# Fitting a minibinder to a bacterial HxlR-type protein

The target is a bacterial HTH hxlR-type domain-containing protein: MADQYPSRSDCPINYALESFGDKWTLLIIRDLMFNAKQSFGELLTSPEKISTNILTDRLKSLEATGIISREVCADNRSKCVYSLTAKGRDLLPIMLEITQWSARHYKDVSTPAAFLKRLDEDKAGVIRQIKAMWDDQQKP

The starting design is a 73-residue minibinder: SPIPIDLSKLSGNDDELDKDFDYFMRLVRSYPISEEIREAVENIAELMEKGKPDPANTRAFMRLLLIEIEEAN

Folding the sequences together gives this model.
Amino acid sequence: MADQYPSRSDCPINYALESFGDKWTLLIIRDLMFNAKQSFGELLTSPEKISTNILTDRLKSLEATGIISREVCADNRSKCVYSLTAKGRDLLPIMLEITQWSARHYKDVSTPAAFLKRLDEDKAGVIRQIKAMWDDQQKP
Amino acid sequence: SPIPIDLSKLSGNDDELDKDFDYFMRLVRSYPISEEIREAVENIAELMEKGKPDPANTRAFMRLLLIEIEEAN
């Protein structure tokens, strides 16, 4: 499971940094995980205004590390569907911890206060609900 | 008269968050809801009015609330 570059060390934090330690990769994961985005065009509409070149490069890296998968529509060759793999979905608890950390240390975060309250009171329950939504979306 | 809940009508496009919120509000208003859900809906509405919602977390939370409303009814 090597990424595009050899690992600098075997530290688990370094492995995480090499996978998603830049300014853009976690935002792409956020949009796939929480915003139900699937296409390149949808991902390009992020509030942070990611460029096409950066988005292209980060999607290639995410696919290479097995965090996302890409599926090409047979009837429209310009249409790719991106989705999180099981490895990518395992980032859900980490993304929620980052959300909570930011809400504790920054004023005026854009996350609804009631959602943050649920994370504080029953994060495991929120994780189960989100995972159940993913399972329902993947059932035919 | 309750409006049937169809989660597939909530898009993933950030440009359509206002439209998704309007649909969410129509659904919520058609059901009896708990005090907890009502407070959560008000929190979302306040963010939408201030023009600073996080589209991803806001959509995820709207979906969770709709599932809870559907299960209660």
């Amino acid at each position: 499971m090597a990424d595009q570059y050899p690992s600098r060390s075997d530290c688990p934090i370094n492995y995480a940094l090499e996978s998603f330690g830049d300014k853009w990769t976690l935002l792409i994961i956020r949009d796939l995980m929480f915003n139900a985005k699937q296409s390149f065009g949808e991902l390009l509409t992020s509030p942070e205004k990611i460029s096409t070149n950066i988005l292209t490069d980060r999607l290639k890296s995410l696919e290479a590390t097995g965090i996302i998968s890409r599926e090409v529509c047979a009837d429209n060759r310009s249409k790719c569907v991106y989705s999180l793999t099981a490895k990518g979905r395992d980032l859900l608890p980490i993304m929620l911890e980052i959300t909570q950390w930011s809400a504790r240390h920054y004023k005026d975060v854009s996350t609804p206060a009631a959602f943050l309250k649920r994370l504080d009171e029953d994060k495991a329950g929120v994780i189960r609900q989100i995972k159940a939504m993913w399972d329902d979306q993947q059932k035919p | 008269s309750p409006i049937p809940i169809d989660l597939s009508k909530l898009s993933g496009n950030d440009d359509e968050l206002d439209k998704d919120f309007d649909y969410f509000m129509r659904l919520v208003r058609s059901y009896p809801i708990s005090e907890e859900i009502r407070e959560a809906v008000e929190n979302i509405a306040e963010l939408m009015e201030k023009g600073k919602p996080d589209p991803a977390n806001t959509r995820a939370f709207m979906r969770l609330l709709l599932i809870e409303i559907e299960e209660a009814n």

The site on the target includes a helix carrying Arg30, Phe34 and Asn35, a loop from Ser110 to Pro112, and helical surfaces bearing Phe115, Arg118, Ile130 and Met133. The binder lays helix 3 across this site, with helix 2 and two loops alongside. All structures here are modeled, and every effect on binding is a prediction drawn from them, not a measurement. Each candidate makes one replacement in the incumbent, the best design so far, and is compared with it.

## Around the target's Pro112

Binder Phe61, in helix 3, rests against target Pro112, Ala114, Phe115 and Arg118. What does a larger ring, p.Phe61Trp, do here? Predicted affinity falls, and the binder has no reliable placement. The space may be too tight for an indole.

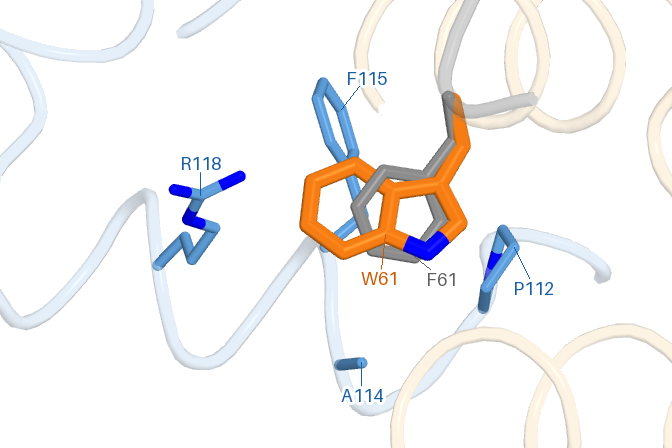
In p.Phe61Trp, the old side chain is gray, the new one orange, and target Pro112, Ala114, Phe115 and Arg118 blue. Throughout, dashed lines are the polar contacts of just the one model drawn; the description keeps to bonds found in a majority of the models.

From helix 2, binder Ile44 also touches target Pro112. Aromatic rings often stack on proline, so how does p.Ile44Trp fare? It lowers predicted affinity and leaves the binding arrangement uncertain. Tryptophan probably needs more room than this position offers.

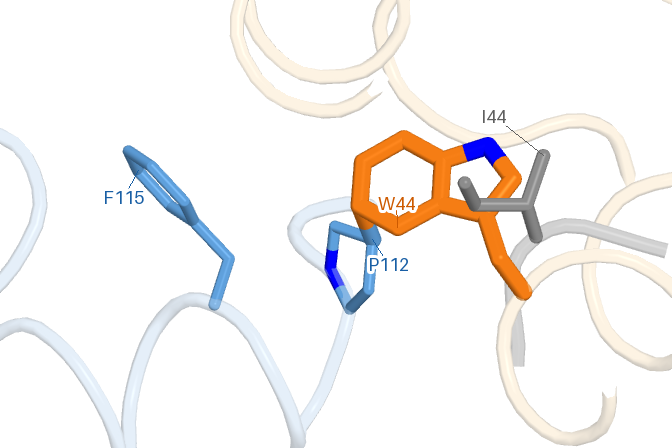
The replacement p.Ile44Trp is shown beside target Pro112 and Phe115.

Binder Pro53, in the loop before helix 3, only grazes target Ser110. Does removing its rigid ring with p.Pro53Ala matter? Predicted affinity holds about level, and the incumbent stays. Alanine makes the same marginal contact. Elsewhere, binder Asp14 gains contact with target Pro47 as binder Pro55 loses it, and binder Leu47 leaves target Ser110; these shifts may roughly cancel.

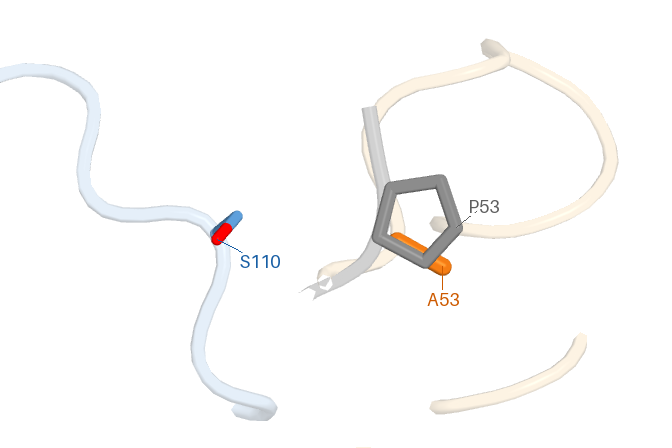
Target Ser110 appears next to p.Pro53Ala.

Return to binder Phe61 and its seat among target Pro112, Ala114, Phe115 and Arg118. What about a small, branched hydrophobe, p.Phe61Val? Predicted affinity falls, with no trustworthy model of the complex. Valine is presumably too short to cover the surface that the ring covers.

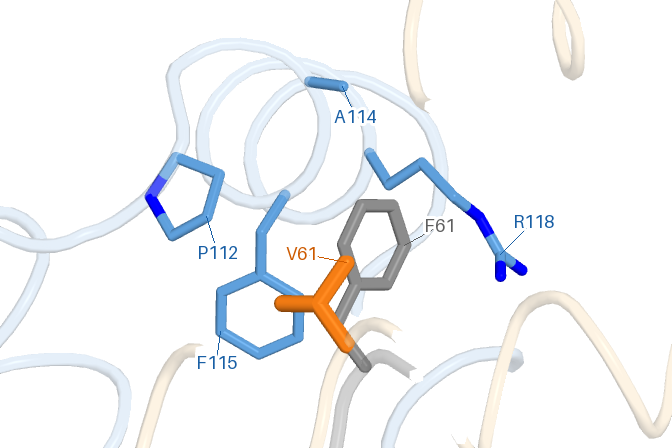
Here p.Phe61Val is drawn with target Pro112, Ala114, Phe115 and Arg118.

Glutamine reaches farther and can form hydrogen bonds. How does p.Phe61Gln suit the same target patch? The result is a fall in predicted affinity, and the binder's position becomes doubtful. A polar amide is likely a poor partner for this mostly nonpolar surface.

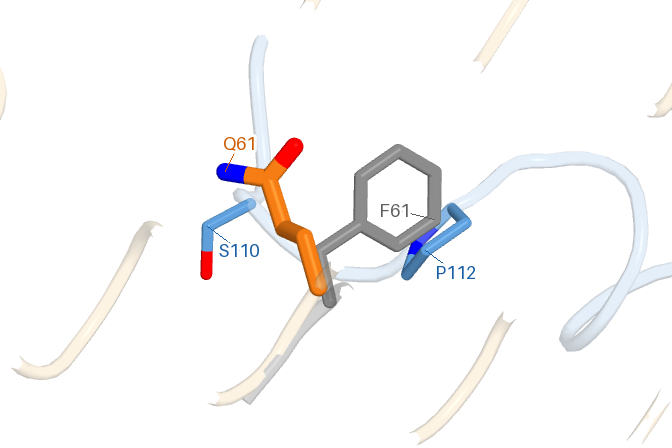
For p.Phe61Gln, the old binder is overlaid on the new pose, near target Ser110 and Pro112.

Binder Asn43, in helix 2, lies against target Ala114 and hydrogen-bonds to its backbone. What follows from trading amide for ring in p.Asn43Phe? Predicted affinity falls, and no dependable pose emerges. Phenylalanine cannot supply that hydrogen bond, and its bulk may add to the cost.

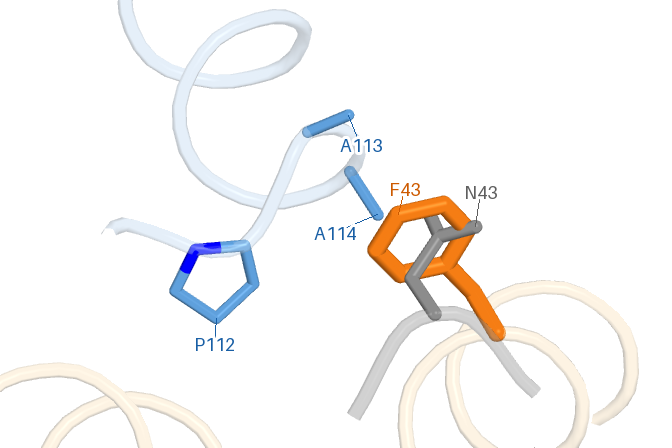
Target Pro112, Ala113 and Ala114 accompany p.Asn43Phe.

## Helix 3, from target Arg30 to Met133

Binder Ala56, near the start of helix 3, nestles against target Arg30, Phe34 and Asn35. With target Asp31 nearby, what does a positive charge, p.Ala56Arg, bring? It brings a fall in predicted affinity and an unsettled binding mode. Crowding, or repulsion from target Arg30, could be responsible.

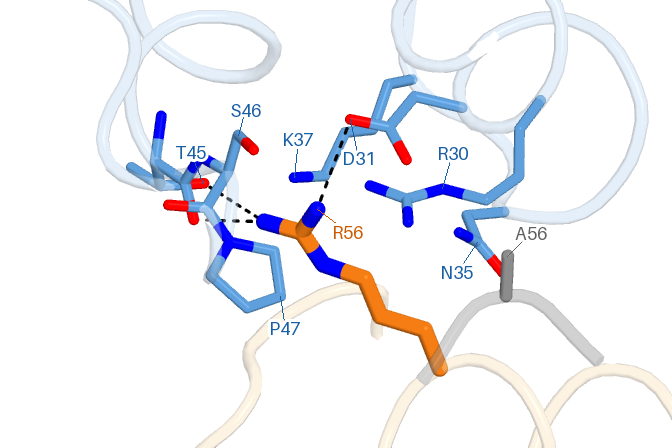
The view of p.Ala56Arg includes target Arg30, Asp31, Asn35 and Pro47.

Methionine is nonpolar, flexible and fairly close to phenylalanine in size. How does p.Phe61Met manage where the binder's ring meets target Pro112, Ala114, Phe115 and Arg118? Predicted affinity falls, and the complex cannot be modeled with confidence. Since larger, smaller, polar and flexible substitutes all lose, this patch seems to favor the particular shape of a phenyl ring.

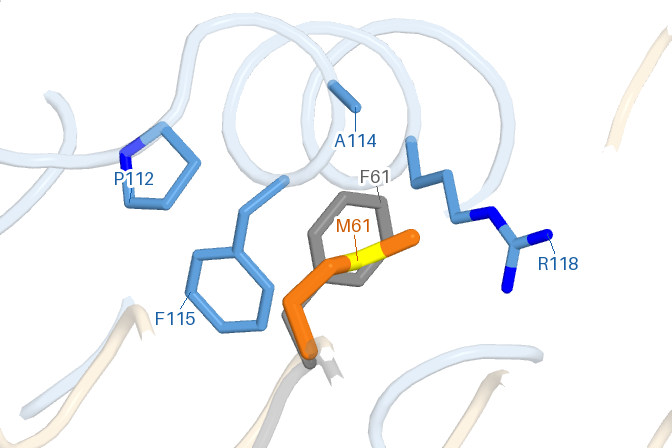
Target Pro112, Ala114, Phe115 and Arg118 are shown with p.Phe61Met.

Binder Asn57, in helix 3, touches target Thr111 and hydrogen-bonds to it. What happens when its amide becomes an imidazole in p.Asn57His? Predicted affinity rises sharply, and this candidate becomes the incumbent. His57 hydrogen-bonds to both target Thr99 and Thr111, fitting against them and against target Phe34 and Phe115. A polar aromatic ring plausibly suits a pocket lined with both hydroxyls and rings.

The neighbors adjust as well. Binder Asn43 gains a hydrogen bond to the backbone of target Ala113, while binder Ile44 loses contact with target Pro112. Target Ser110 loses its packing with binder Leu47 and a hydrogen bond with the backbone of binder Asp54.

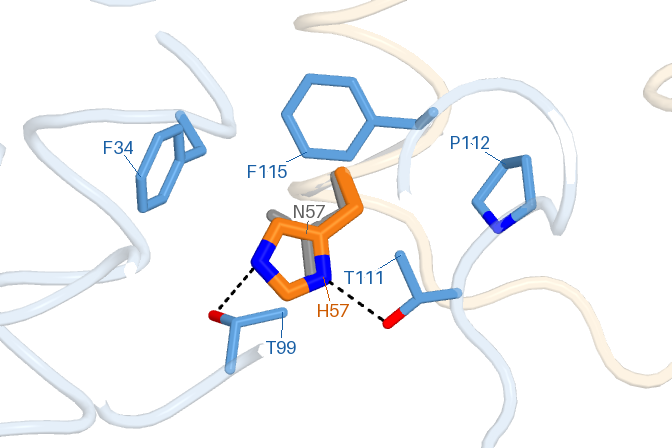
The replacement p.Asn57His appears among target Phe34, Thr99, Thr111, Pro112 and Phe115.

In this new incumbent, binder Ala56 still meets target Arg30, Phe34 and Asn35. How does p.Ala56Arg behave next to His57? Predicted affinity falls steeply, and the binder finds no convincing position. Losing in both backgrounds suggests a local mismatch of size or charge.

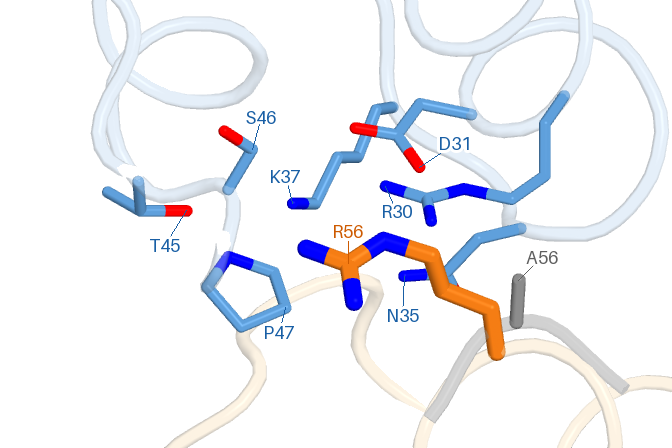
In the His57 binder, p.Ala56Arg is drawn with target Arg30, Asp31, Asn35 and Pro47.

Farther along helix 3, binder Leu65 merely brushes target Arg118. Tryptophan can stack against arginine, so what comes of p.Leu65Trp? There is a large fall in predicted affinity, with no well-defined complex. Leucine's slight contact with the target does not explain so large a loss.

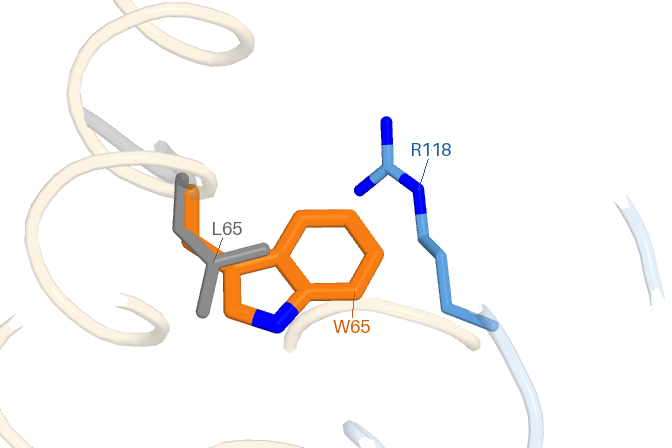
Target Arg118 is shown beside p.Leu65Trp.

And if that same leucine at the edge of target Arg118 turns polar, in p.Leu65Gln? Predicted affinity falls a long way. Glutamine still only skims Arg118, while binder Phe61 loses its contact with that arginine and binder Leu64 gains one with target Phe115. Both results at position 65 would make sense if leucine supports the binder's own packing and so positions helix 3.

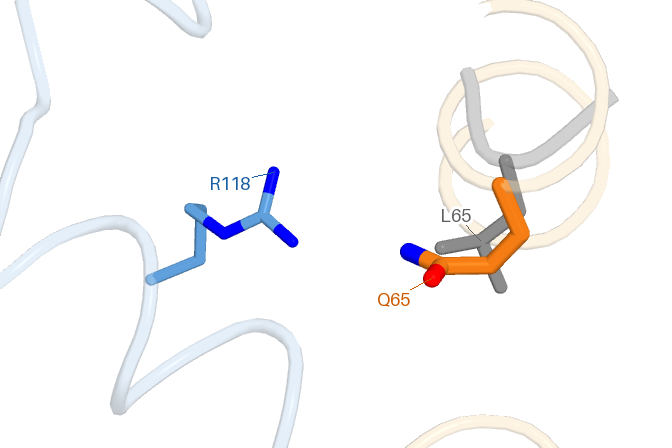
The replacement p.Leu65Gln is pictured with target Arg118.

Binder Arg59, in helix 3, hydrogen-bonds to target Asn35. Does p.Arg59Lys, which keeps the charge, make a difference? Predicted affinity rises, and the replacement is carried forward. Lys59 keeps the hydrogen bond and also lies against Asn35, although binder Ala56 loses contact with target Phe34 and Asn35. The slimmer side chain may settle more easily beside the amide.

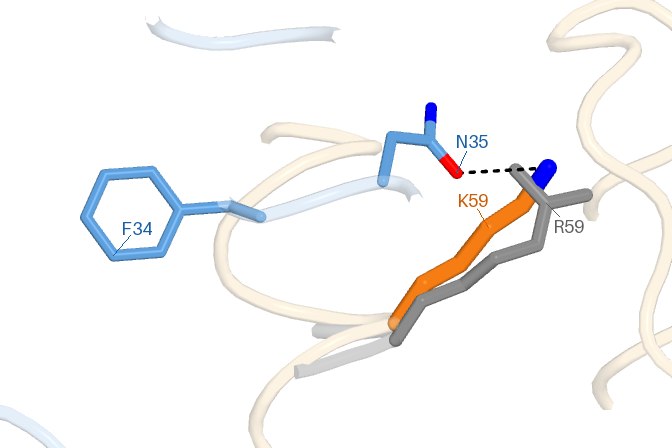
Target Phe34 and Asn35 appear with p.Arg59Lys.

Binder Glu68, late in helix 3, forms a salt bridge with target Arg118 and a hydrogen bond with target Gln129. What does reversing its charge with p.Glu68Lys do? Predicted affinity falls. Lys68 makes neither interaction and hardly reaches Gln129, and the salt bridge from binder Glu36 to target Arg118 disappears too. That arginine appears to favor acidic neighbors.

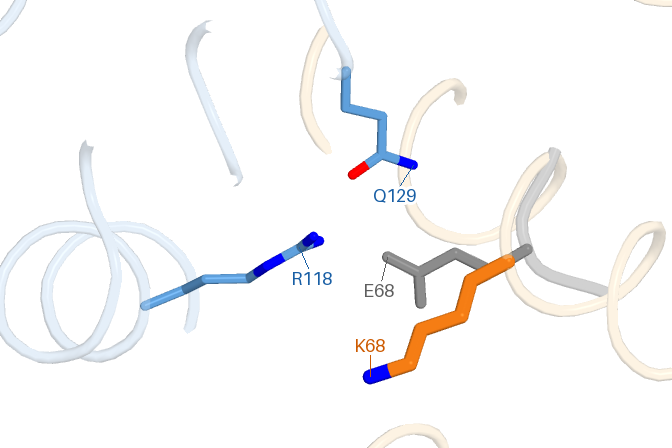
Here p.Glu68Lys is seen with target Arg118 and Gln129.

A turn earlier, binder Leu64 sits against target Gln129, Ile130 and Met133. How does p.Leu64Lys, with a long carbon chain and a charged tip, compare? Predicted affinity falls sharply, and the resulting pose is unreliable. The likely cost is placing a charge against a largely hydrophobic patch.

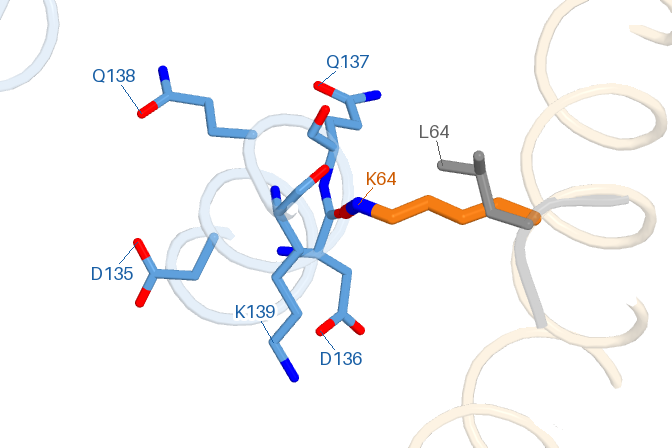
For p.Leu64Lys, the old binder is overlaid on the new pose, with target Asp135 through Lys139 drawn.

## The loop beside target Thr45

Binder Asp15, in a loop, makes only glancing contact with target Thr45. What changes with p.Asp15His? Predicted affinity is essentially unchanged, so the incumbent keeps aspartate. His15 does settle against Thr45, but added contact at this rim apparently counts for little.

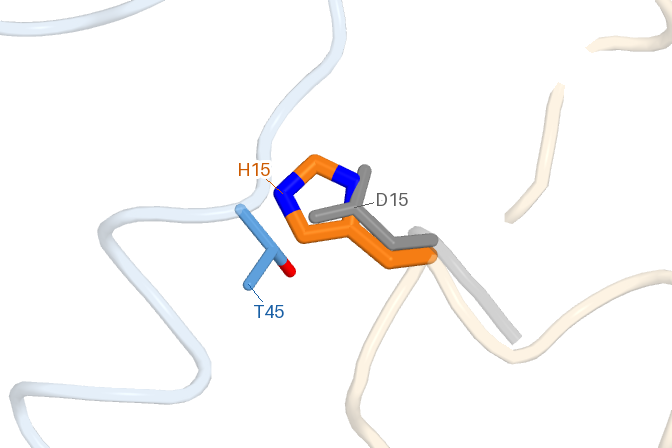
Target Thr45 is drawn next to p.Asp15His.

Its neighbor, binder Asp14, forms a salt bridge with target Lys37 and a hydrogen bond with target Asn35, close to the like charge of target Asp31. It also touches target Thr45, bonding to it through the binder's backbone. What does one more methylene, p.Asp14Glu, do? It lowers predicted affinity. Glu14 keeps the salt bridge and lies along target Thr45, Ser46 and Pro47, and the backbone of binder Asp54 regains its bond to target Ser110. However, both hydrogen bonds at position 14 vanish, suggesting that aspartate's shorter reach fits this polar network better.

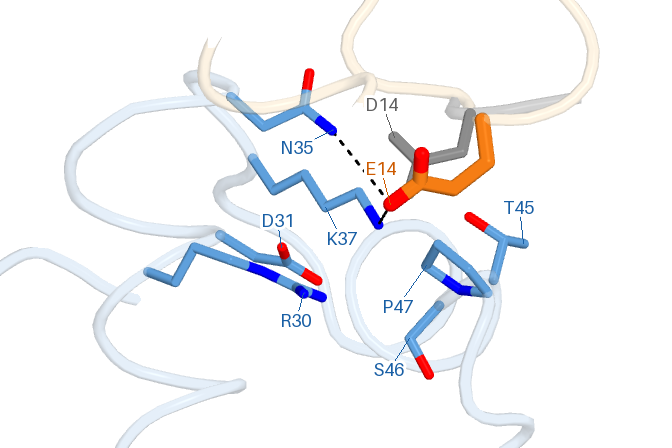
The view of p.Asp14Glu includes target Asp31, Asn35, Lys37, Thr45, Ser46 and Pro47.

## Facing target Phe34 and Met133

Binder Ala60, in helix 3, touches target Phe34. How does the interface respond to a bulkier side chain, p.Ala60Leu? Predicted affinity rises, giving a new incumbent. Leu60 keeps that contact and extends to target Phe115 and Ile130, probably filling nonpolar space that alanine leaves open. Binder Asp54 gains hydrogen bonds to target Ser110 and Thr111, while binder His57 gives up its bond to Thr111.

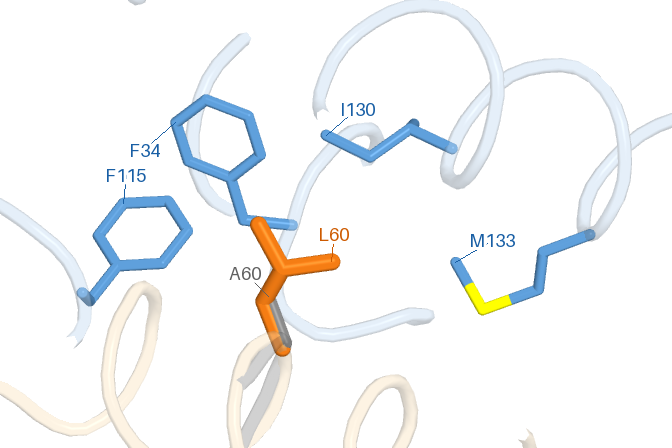
The replacement p.Ala60Leu is shown among target Phe34, Phe115, Ile130 and Met133.

Binder Ile67, two turns along, leans on target Met133. What does a smaller branched residue with a hydroxyl, p.Ile67Thr, offer? Predicted affinity stays about the same, and the replacement is not kept. Thr67 retains the contact and hydrogen-bonds to target Gln129; binder Leu47 and Leu64 regain contact with target Ser110 and Met133, respectively. The new bond may only repay the cost of taking polar groups out of water.

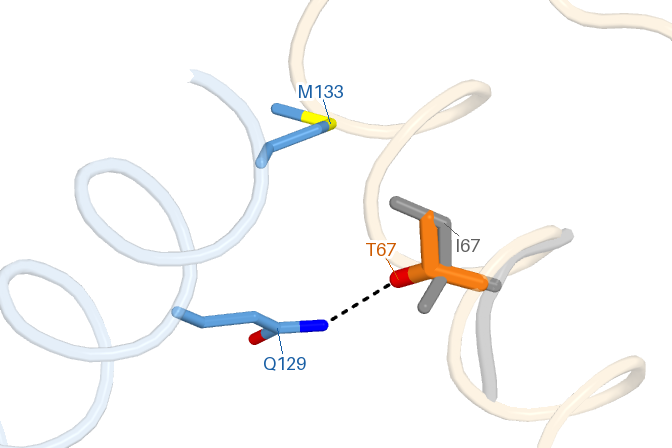
Target Gln129 and Met133 appear beside p.Ile67Thr.

## The interface as a whole

The best design overall carries p.Asn57His/p.Arg59Lys/p.Ala60Leu, and its predicted affinity is far above that of the start, with a confidently modeled interface.

Its sequence is: SPIPIDLSKLSGNDDELDKDFDYFMRLVRSYPISEEIREAVENIAELMEKGKPDPAHTKLFMRLLLIEIEEAN

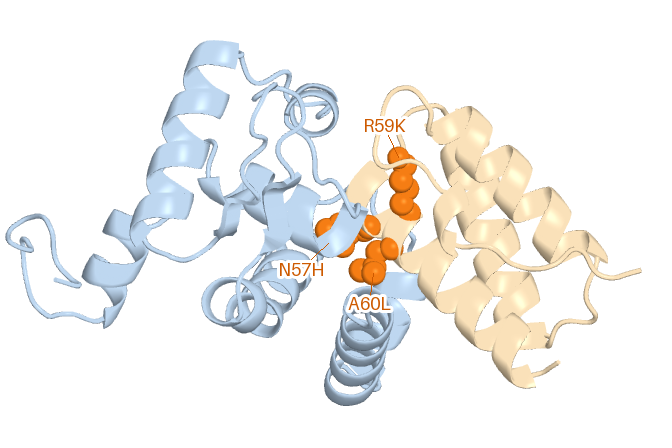
The whole final complex shows the target in pale blue, the binder in pale orange, and side chains that differ from the start as orange spheres.

So what does this target want from a binder? The predictions favor a helix 3 closely fitted to the surface around target Phe34 and Phe115. On the binder, that means histidine at 57 to combine ring packing with a hydrogen bond to target Thr99, leucines at 60 and 64 to cover target Ile130, and phenylalanine at 61 against target Pro112 and Phe115.

Around this core, they favor polar residues of suitable length and charge: binder Lys59 for target Asn35, binder Asp14 for target Asn35 and Lys37, binder Asn43 for the target backbone at Ala113 and Ala114, and binder Glu68 for target Arg118. Binder positions 53, 15 and 67 each tolerate the one replacement tried, without clear benefit.

The predictions also favor keeping binder Ala56 and Leu65, although the latter scarcely meets the target. They weigh against arginine at binder position 56, lysine at 64 or 68, a longer acid at 14, and bulky rings at 43, 44 or 65. Added size raises predicted affinity at 57 and 60, where the new side chain appears to find both room and matching chemistry.